Mutational analysis of a minibinder against a winged helix transcriptional regulator

The target is a winged helix family transcriptional regulator from Clostridia.

Target sequence: MTVKGNKEIEFTFTEFEILLLLAQNAGMVFSKEKIYNIVWKEPYFGDYNIVMSHIRNLRGKIEDNPSKPIYIQTVWGVGYRFNKNLSSGL

Starting minibinder sequence: SNLFPGVSKERLLNMYLDDAELVFLLIDEQKAKNGTDYLSEKDIQEIIDDVVTELQVPDTKDMRELIRSFVELAQKVSKKEFVEILKEIVRNQ

In silico complex, binder last:
Amino acid sequence: MTVKGNKEIEFTFTEFEILLLLAQNAGMVFSKEKIYNIVWKEPYFGDYNIVMSHIRNLRGKIEDNPSKPIYIQTVWGVGYRFNKNLSSGL
Amino acid sequence: SNLFPGVSKERLLNMYLDDAELVFLLIDEQKAKNGTDYLSEKDIQEIIDDVVTELQVPDTKDMRELIRSFVELAQKVSKKEFVEILKEIVRNQ
């Protein structure tokens, strides 16, 4: 029934790739452009919303409280990072 | 008048663009959820809360008022027009 608390977690391929990128490089801040280039494997040409949307979906799946995210952190005006203190060493 | 002393104009613009991009996304989501073309005061408060939490900005009265002004402007102009306004605001600071 539950994997984390009382909720089963399924990731899309793209969500998993973003999570893996951030968690394997915990503490490093990745811009939306860099996340897009690495995960979609193509040059970025304008729509930053898709990265934000995926981060929102990831937080909904992995954060105990999405209103106070602790795993995936935002550095305002810079990008996103995985919390170094909570990394399992992925 | 400068809320963020020591922050480069490039970073300040990116901070404002993060806010604006998320505000447009949240407005579209809220209108789709409600099935309406307008935002109630409760809807606006939920959007402000979400911007504060998702962008992890300082949760202060001044910040919430800034985000509210972005929600209000986003209802009056397109995203392209909003971006140009933000570029001008930052250029003049």

Each statement about binding is a prediction drawn from a modelled interface; neither structures nor outcomes are measured.

1. The first mutant carries Glu54Phe in binder helix 2. Glu54 lies against target Arg56 and forms a salt bridge with it, while its backbone hydrogen-bonds to target Arg59 and Thr74. The model suggests that the mutation leaves affinity about where it was, so the starting sequence remains the working design. Phe54 keeps the backbone bonds and contacts target Met52, Ile55, Arg56, Arg59 and Tyr80. This broader packing probably offsets the loss of both the salt bridge and a hydrogen bond from binder Gln56 to the backbone of target Pro69.

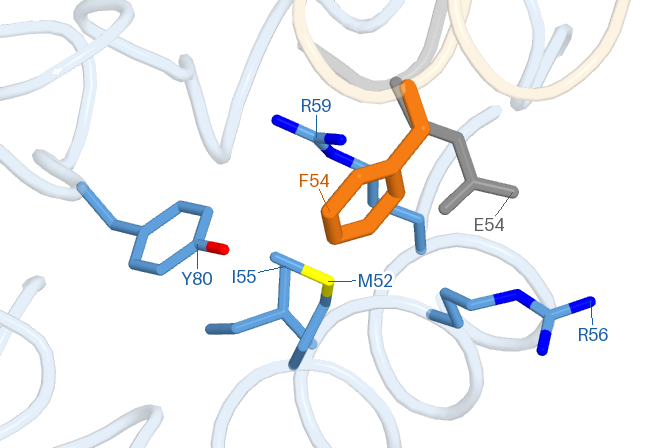
Glu54Phe, with the old side chain in gray, the new one in orange, and target Met52, Ile55, Arg56, Arg59 and Tyr80 in blue. In every panel, a dashed line is a polar contact in that particular model; some don't hold up in repeat predictions, and the text doesn't count them.

2. Glu29Arg in helix 1 and Glu54Asn together replace two binder glutamates that form salt bridges with target Arg56. With both in place, the target is predicted to be engaged far worse than by the working design. No reliable bound arrangement emerges. Removing both negative charges and adding a positive one near the target arginine is a plausible cause, although the two effects cannot be separated.

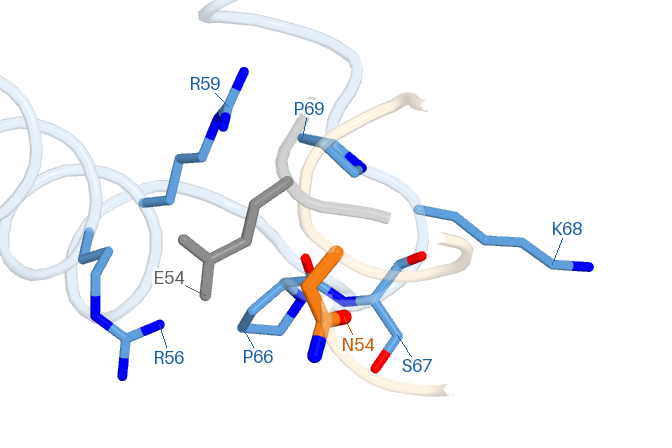
Glu54Asn, superimposed on the earlier design's pose, with target Arg56, Arg59 and Pro66 to Pro69.

3. Leu55Ala shortens a helix 2 side chain that rests against target Trp76. In the modelled complex, this is a strongly affinity-reducing change, and it is not kept. The binder cannot be placed with confidence. Alanine is probably too small to cover the indole ring as leucine does, and it may also support the binder's own fold less well.

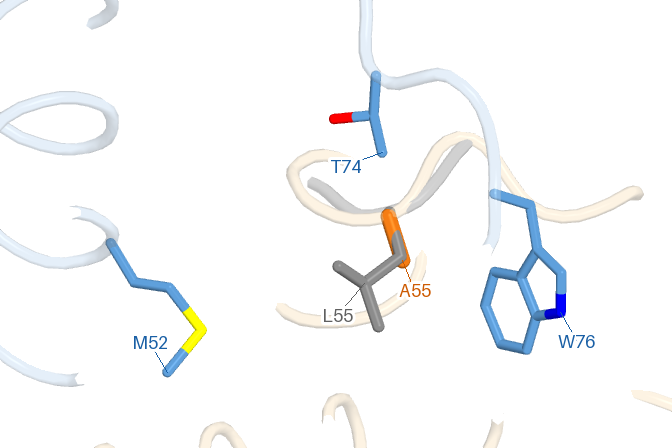
Leu55Ala with target Met52, Thr74 and Trp76.

4. Glu54Asp removes one methylene from the binder side chain that lies along target Arg56 and pairs with its charge. By the prediction, the binder may well bind more avidly, and this mutant becomes the working design. Asp54 retains the salt bridge and the backbone hydrogen bonds to target Arg59 and Thr74, but gives up the packing. Its contacts do not explain the gain, though a shorter side chain may lose less freedom on binding.

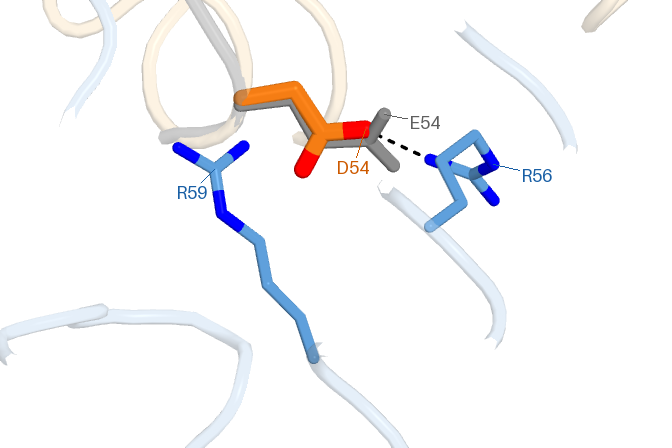
Glu54Asp with target Arg56 and Arg59.

5. Leu26Trp enlarges a helix 1 residue that touches target Arg56 in the working design. According to the prediction, this mutant binds far worse than the working design. Its position on the target is uncertain. The bulky indole may crowd the target arginine and disturb the binder's acidic side chains around it.

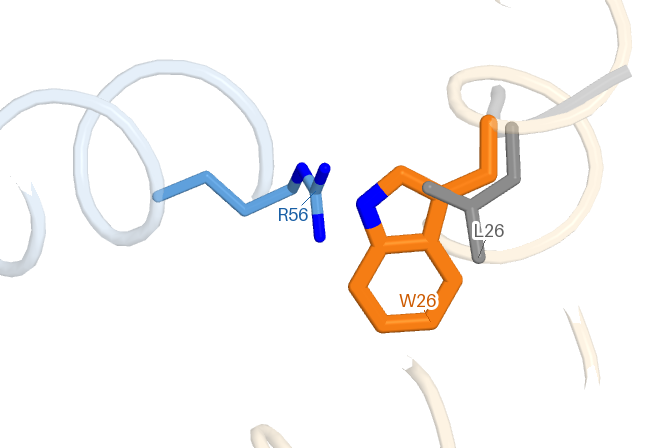
Leu26Trp, superimposed on the earlier design's pose, with target Arg56.

6. The next mutant combines Glu21His in helix 1 with Asp50Tyr in helix 2. Binder Glu21 contacts target Met52, and binder Asp50 forms a salt bridge with target Arg56. The model suggests that the pair leaves affinity much lower than before, and neither mutation is retained. No dependable complex is obtained. Loss of an acidic partner for the arginine could contribute, but neither mutation is tested alone.

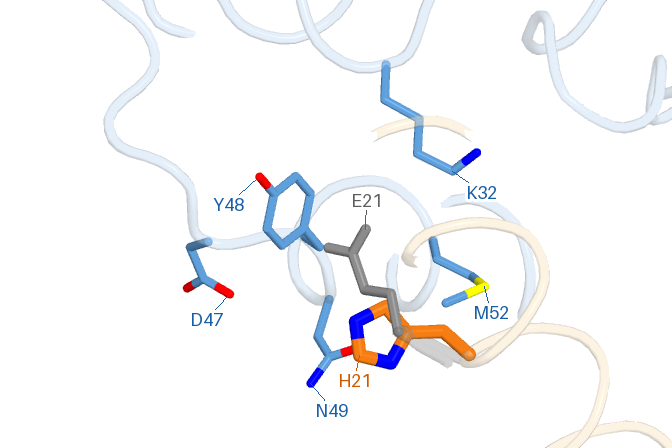
Glu21His with target Lys32, Asp47, Tyr48, Asn49 and Met52.

7. Val57Trp lies in the binder loop after helix 2, where the valine sits against target Trp76. With tryptophan in place, the target is expected to be engaged much more weakly than by the working design. The model settles on no clear binding mode. Several binder side chains already surround the target's indole, so there may be no room for a second one.

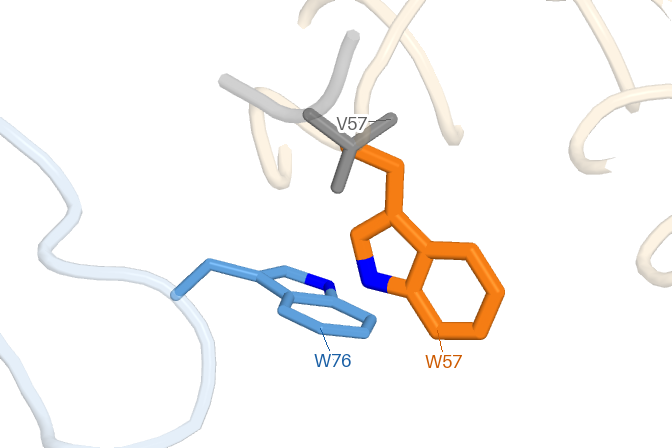
Val57Trp with target Trp76.

8. Glu21Ser and Leu26Glu alter helix 1 residues that touch target Met52 and Arg56, respectively. Together they are computed to be a strongly affinity-reducing change, and the working design stands. The new contacts cannot be assigned reliably. An extra acid near the target arginine might seem favorable, but it replaces a hydrophobic contact and could be costly to bury. The smaller serine may also contribute.

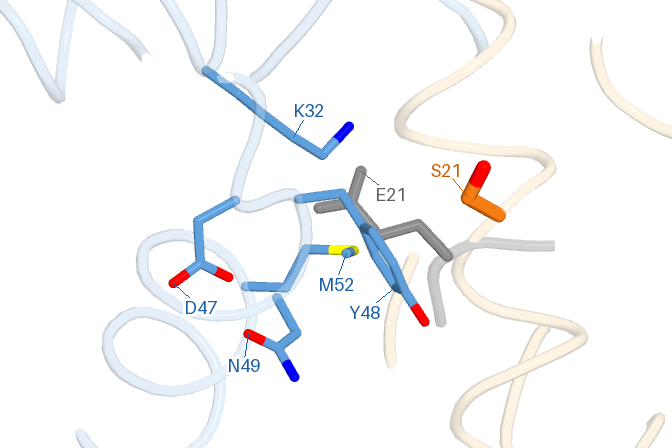
Glu21Ser with target Lys32, Asp47, Tyr48, Asn49 and Met52.

9. Asp19Pro is paired with Glu21Met, again in helix 1. Binder Asp19 touches and hydrogen-bonds to target Trp76, while binder Glu21 contacts target Met52. In the model, the binder may well bind much as before, and the pair is not carried forward. Pro19 only grazes target Trp76, and Met21 meets target Tyr48. Binder Met15 and Leu55 lose contact with target Gly77 and Trp76, respectively, and binder Lys79 loses its salt bridge to target Asp47. Methionine packing may compensate, but the contacts do not fully explain the tolerance.

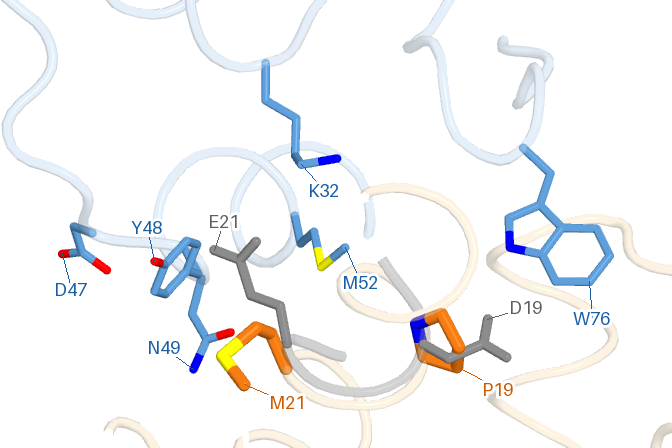
Glu21Met and Asp19Pro with target Lys32, Asp47, Tyr48, Asn49, Met52 and Trp76.

10. Asp54Ala removes the binder carboxylate that pairs with target Arg56, at a residue whose backbone bonds to target Arg59 and Thr74. According to the prediction, the mutant binds far worse than the working design. It has no trustworthy placement. Phenylalanine also lacks the charge but is tolerated here, which suggests that this position needs either a salt bridge or extensive packing, and alanine supplies neither.

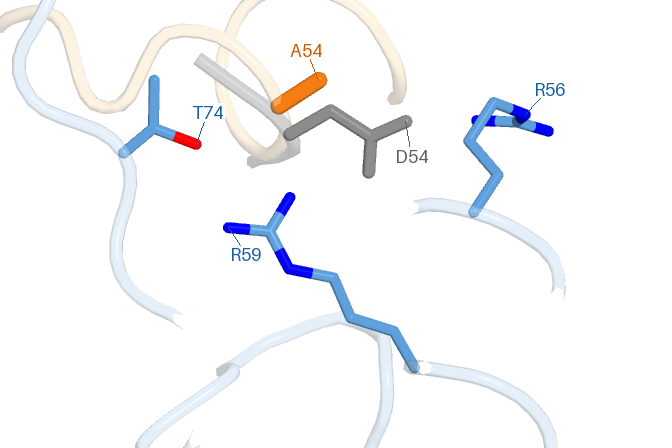
Asp54Ala, superimposed on the earlier design's pose, with target Arg56, Arg59 and Thr74.

11. Leu25Phe changes a helix 1 residue that lies against target Met52 and Ser53. The model suggests that it leaves affinity lower than before, so leucine stays. Phe25 contacts target Asn49 and Ser53 but misses Met52, and binder Thr53 gains a hydrogen bond to the backbone of target Ser67. Exchanging a hydrophobic partner for a polar one probably costs more than that bond returns.

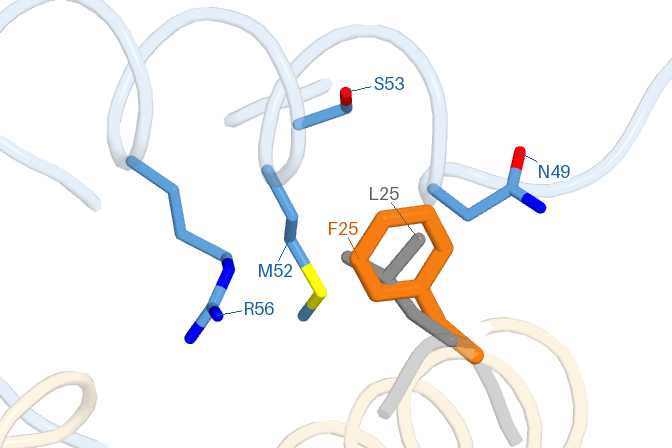
Leu25Phe with target Asn49, Met52, Ser53 and Arg56.

12. Arg11Gln and Asp18Gly both fall in helix 1. Binder Arg11 hydrogen-bonds to the backbone of target Trp76 and touches Val78; binder Asp18 forms a salt bridge with target Lys32 and bonds to the backbone of Gly77. With both mutations in place, predicted engagement is far poorer than for the working design. Gln11 makes no stable contact, and Gly18 scarcely reaches target Lys32. Binder Asn14 also loses contact with target Gly77, and binder Met15 its backbone bond to target Trp76. This stretch of helix seems to lose its anchoring, perhaps compounded by glycine's flexibility.

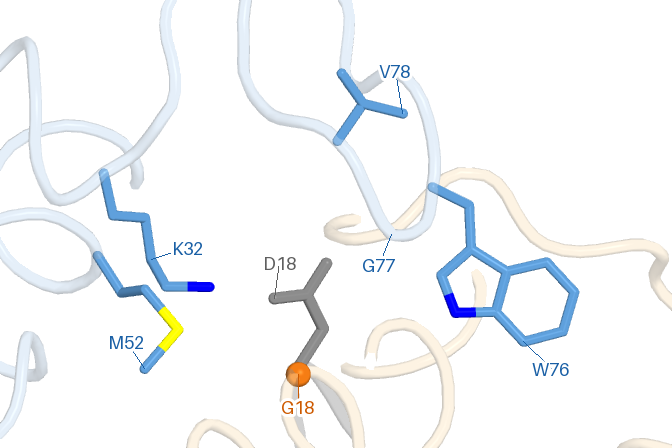
Asp18Gly with target Lys32, Met52, Trp76, Gly77 and Val78.

13. Asp18Glu lengthens the binder acid that meets target Lys32 and Gly77, while Asp54Asn neutralizes the one paired with target Arg56. For the modelled complex, the combination is a strongly affinity-reducing change and is dropped. Glu18 keeps its salt bridge and hydrogen bond and adds packing against target Trp76 and Gly77. Asn54 keeps its backbone bonds but merely touches target Arg56, and binder Asp19 and Pro58 lose contact with target Trp76. The missing charge is a likely factor, although the longer glutamate may also displace its neighbors.

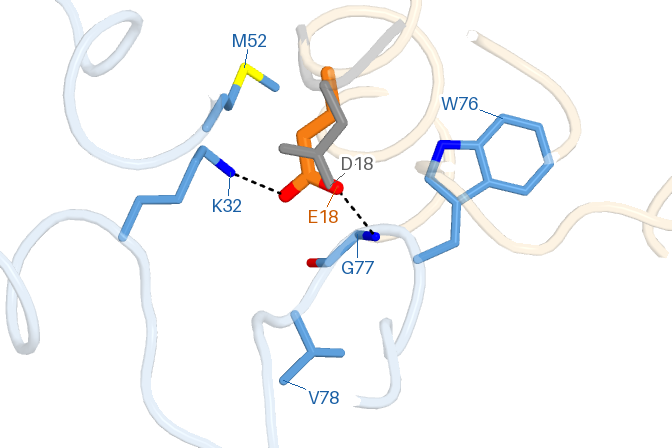
Asp18Glu with target Lys32, Met52, Trp76, Gly77 and Val78.

14. Val57Tyr puts a phenol ring at the binder loop position that contacts target Trp76. The prediction is that the binder may well bind far less avidly, so valine is retained. The bound geometry is unresolved. Together with Val57Trp, this result suggests that the space suits a compact aliphatic side chain and cannot accommodate a large aromatic one.

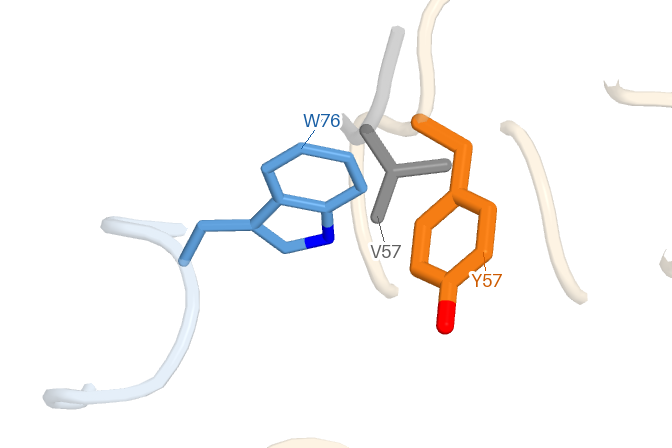
Val57Tyr with target Trp76.

15. Arg11Met replaces the helix 1 arginine that bonds to the backbone of target Trp76 and touches Val78. According to the prediction, this mutant binds about as well as the working design, which is unchanged. Met11 lies against target Gly77 and Val78, so nonpolar contact apparently substitutes for the hydrogen bond. The earlier Gln11 offers neither interaction, though it is seen only alongside Asp18Gly.

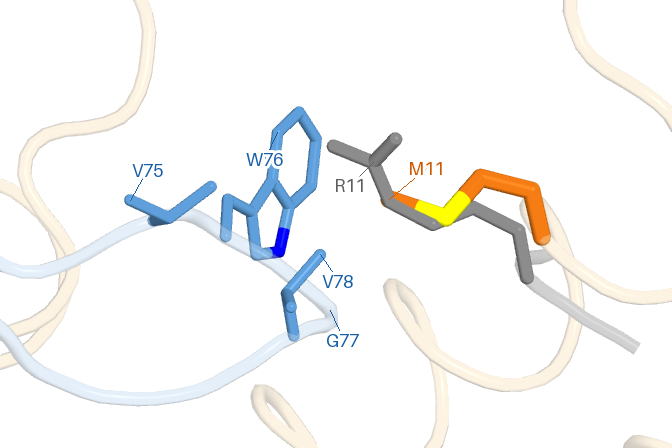
Arg11Met with target Val75, Trp76, Gly77 and Val78.

16. Asp19Thr is combined with Asp54His. Binder Asp19 touches and hydrogen-bonds to target Trp76, and binder Asp54 pairs with target Arg56. The model suggests that these mutations leave affinity higher than before, and both enter the working design. Thr19 preserves the hydrogen bond, although neither it nor binder Pro58 now packs against target Trp76. His54 keeps the backbone bonds, contacts target Met52, Ile55, Arg56 and Tyr80, and adds hydrogen bonds to Arg59 and Tyr80. Its ring plausibly joins the packing seen with phenylalanine to polar bonding, but the gain cannot be assigned to either mutation alone.

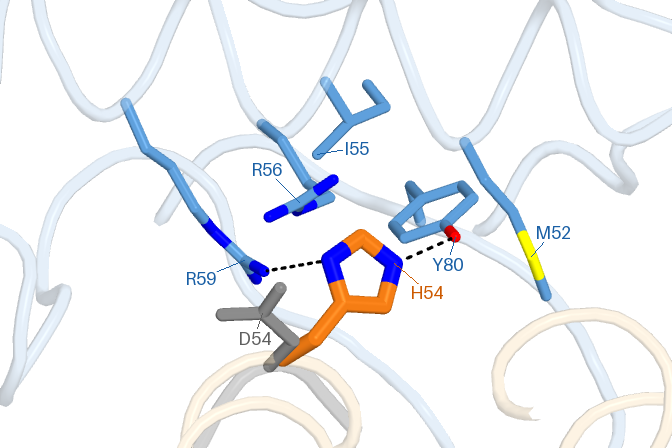
Asp54His with target Met52, Ile55, Arg56, Arg59 and Tyr80.

The best design overall differs from the start by Asp19Thr and Glu54His. It is predicted to bind far better than the starting design, and its interface is modelled with confidence.

Final sequence: SNLFPGVSKERLLNMYLDTAELVFLLIDEQKAKNGTDYLSEKDIQEIIDDVVTHLQVPDTKDMRELIRSFVELAQKVSKKEFVEILKEIVRNQ

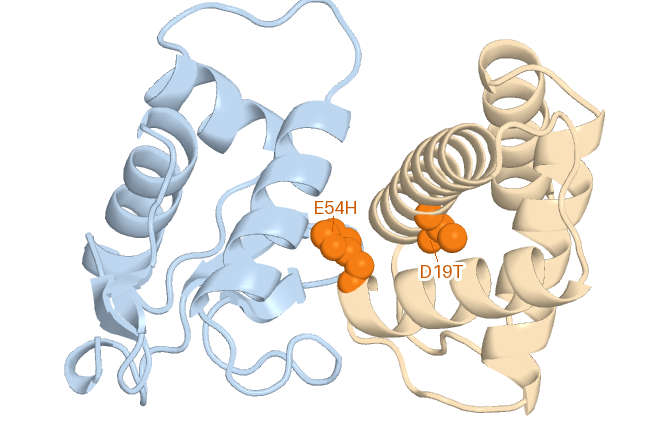
The whole final complex, with the target in pale blue, the binder in pale orange, and the side chains of Asp19Thr and Glu54His as orange spheres.

The predictions favor a binder that encloses target Trp76 with hydrophobic side chains, here Phe4, Met15, Leu55, Val57 and Met63. The fit appears close: binder position 55 favors leucine over alanine, and position 57 favors valine over large aromatics. Nearby, binder position 11 accepts arginine or methionine, and Asp18 pairs with target Lys32, although its importance is not isolated. Binder positions 19 and 21 tolerate some change in combination, with threonine at 19 keeping the bond to the target tryptophan.

Along the target helix bearing Met52, Arg56 and Arg59, the predictions favor either an acid or a broadly packing ring at binder position 54, with backbone bonds to target Arg59 and Thr74. Histidine there, together with Thr19, gives the best computed result. Leucine is preferred at binder positions 25 and 26 over the aromatics tried. The predictions argue against alanine at 54 and, less directly because the evidence comes from paired mutations, against asparagine at 54, glutamate at 26, glycine at 18, and removal of the binder acids at 29 and 50 that face target Arg56.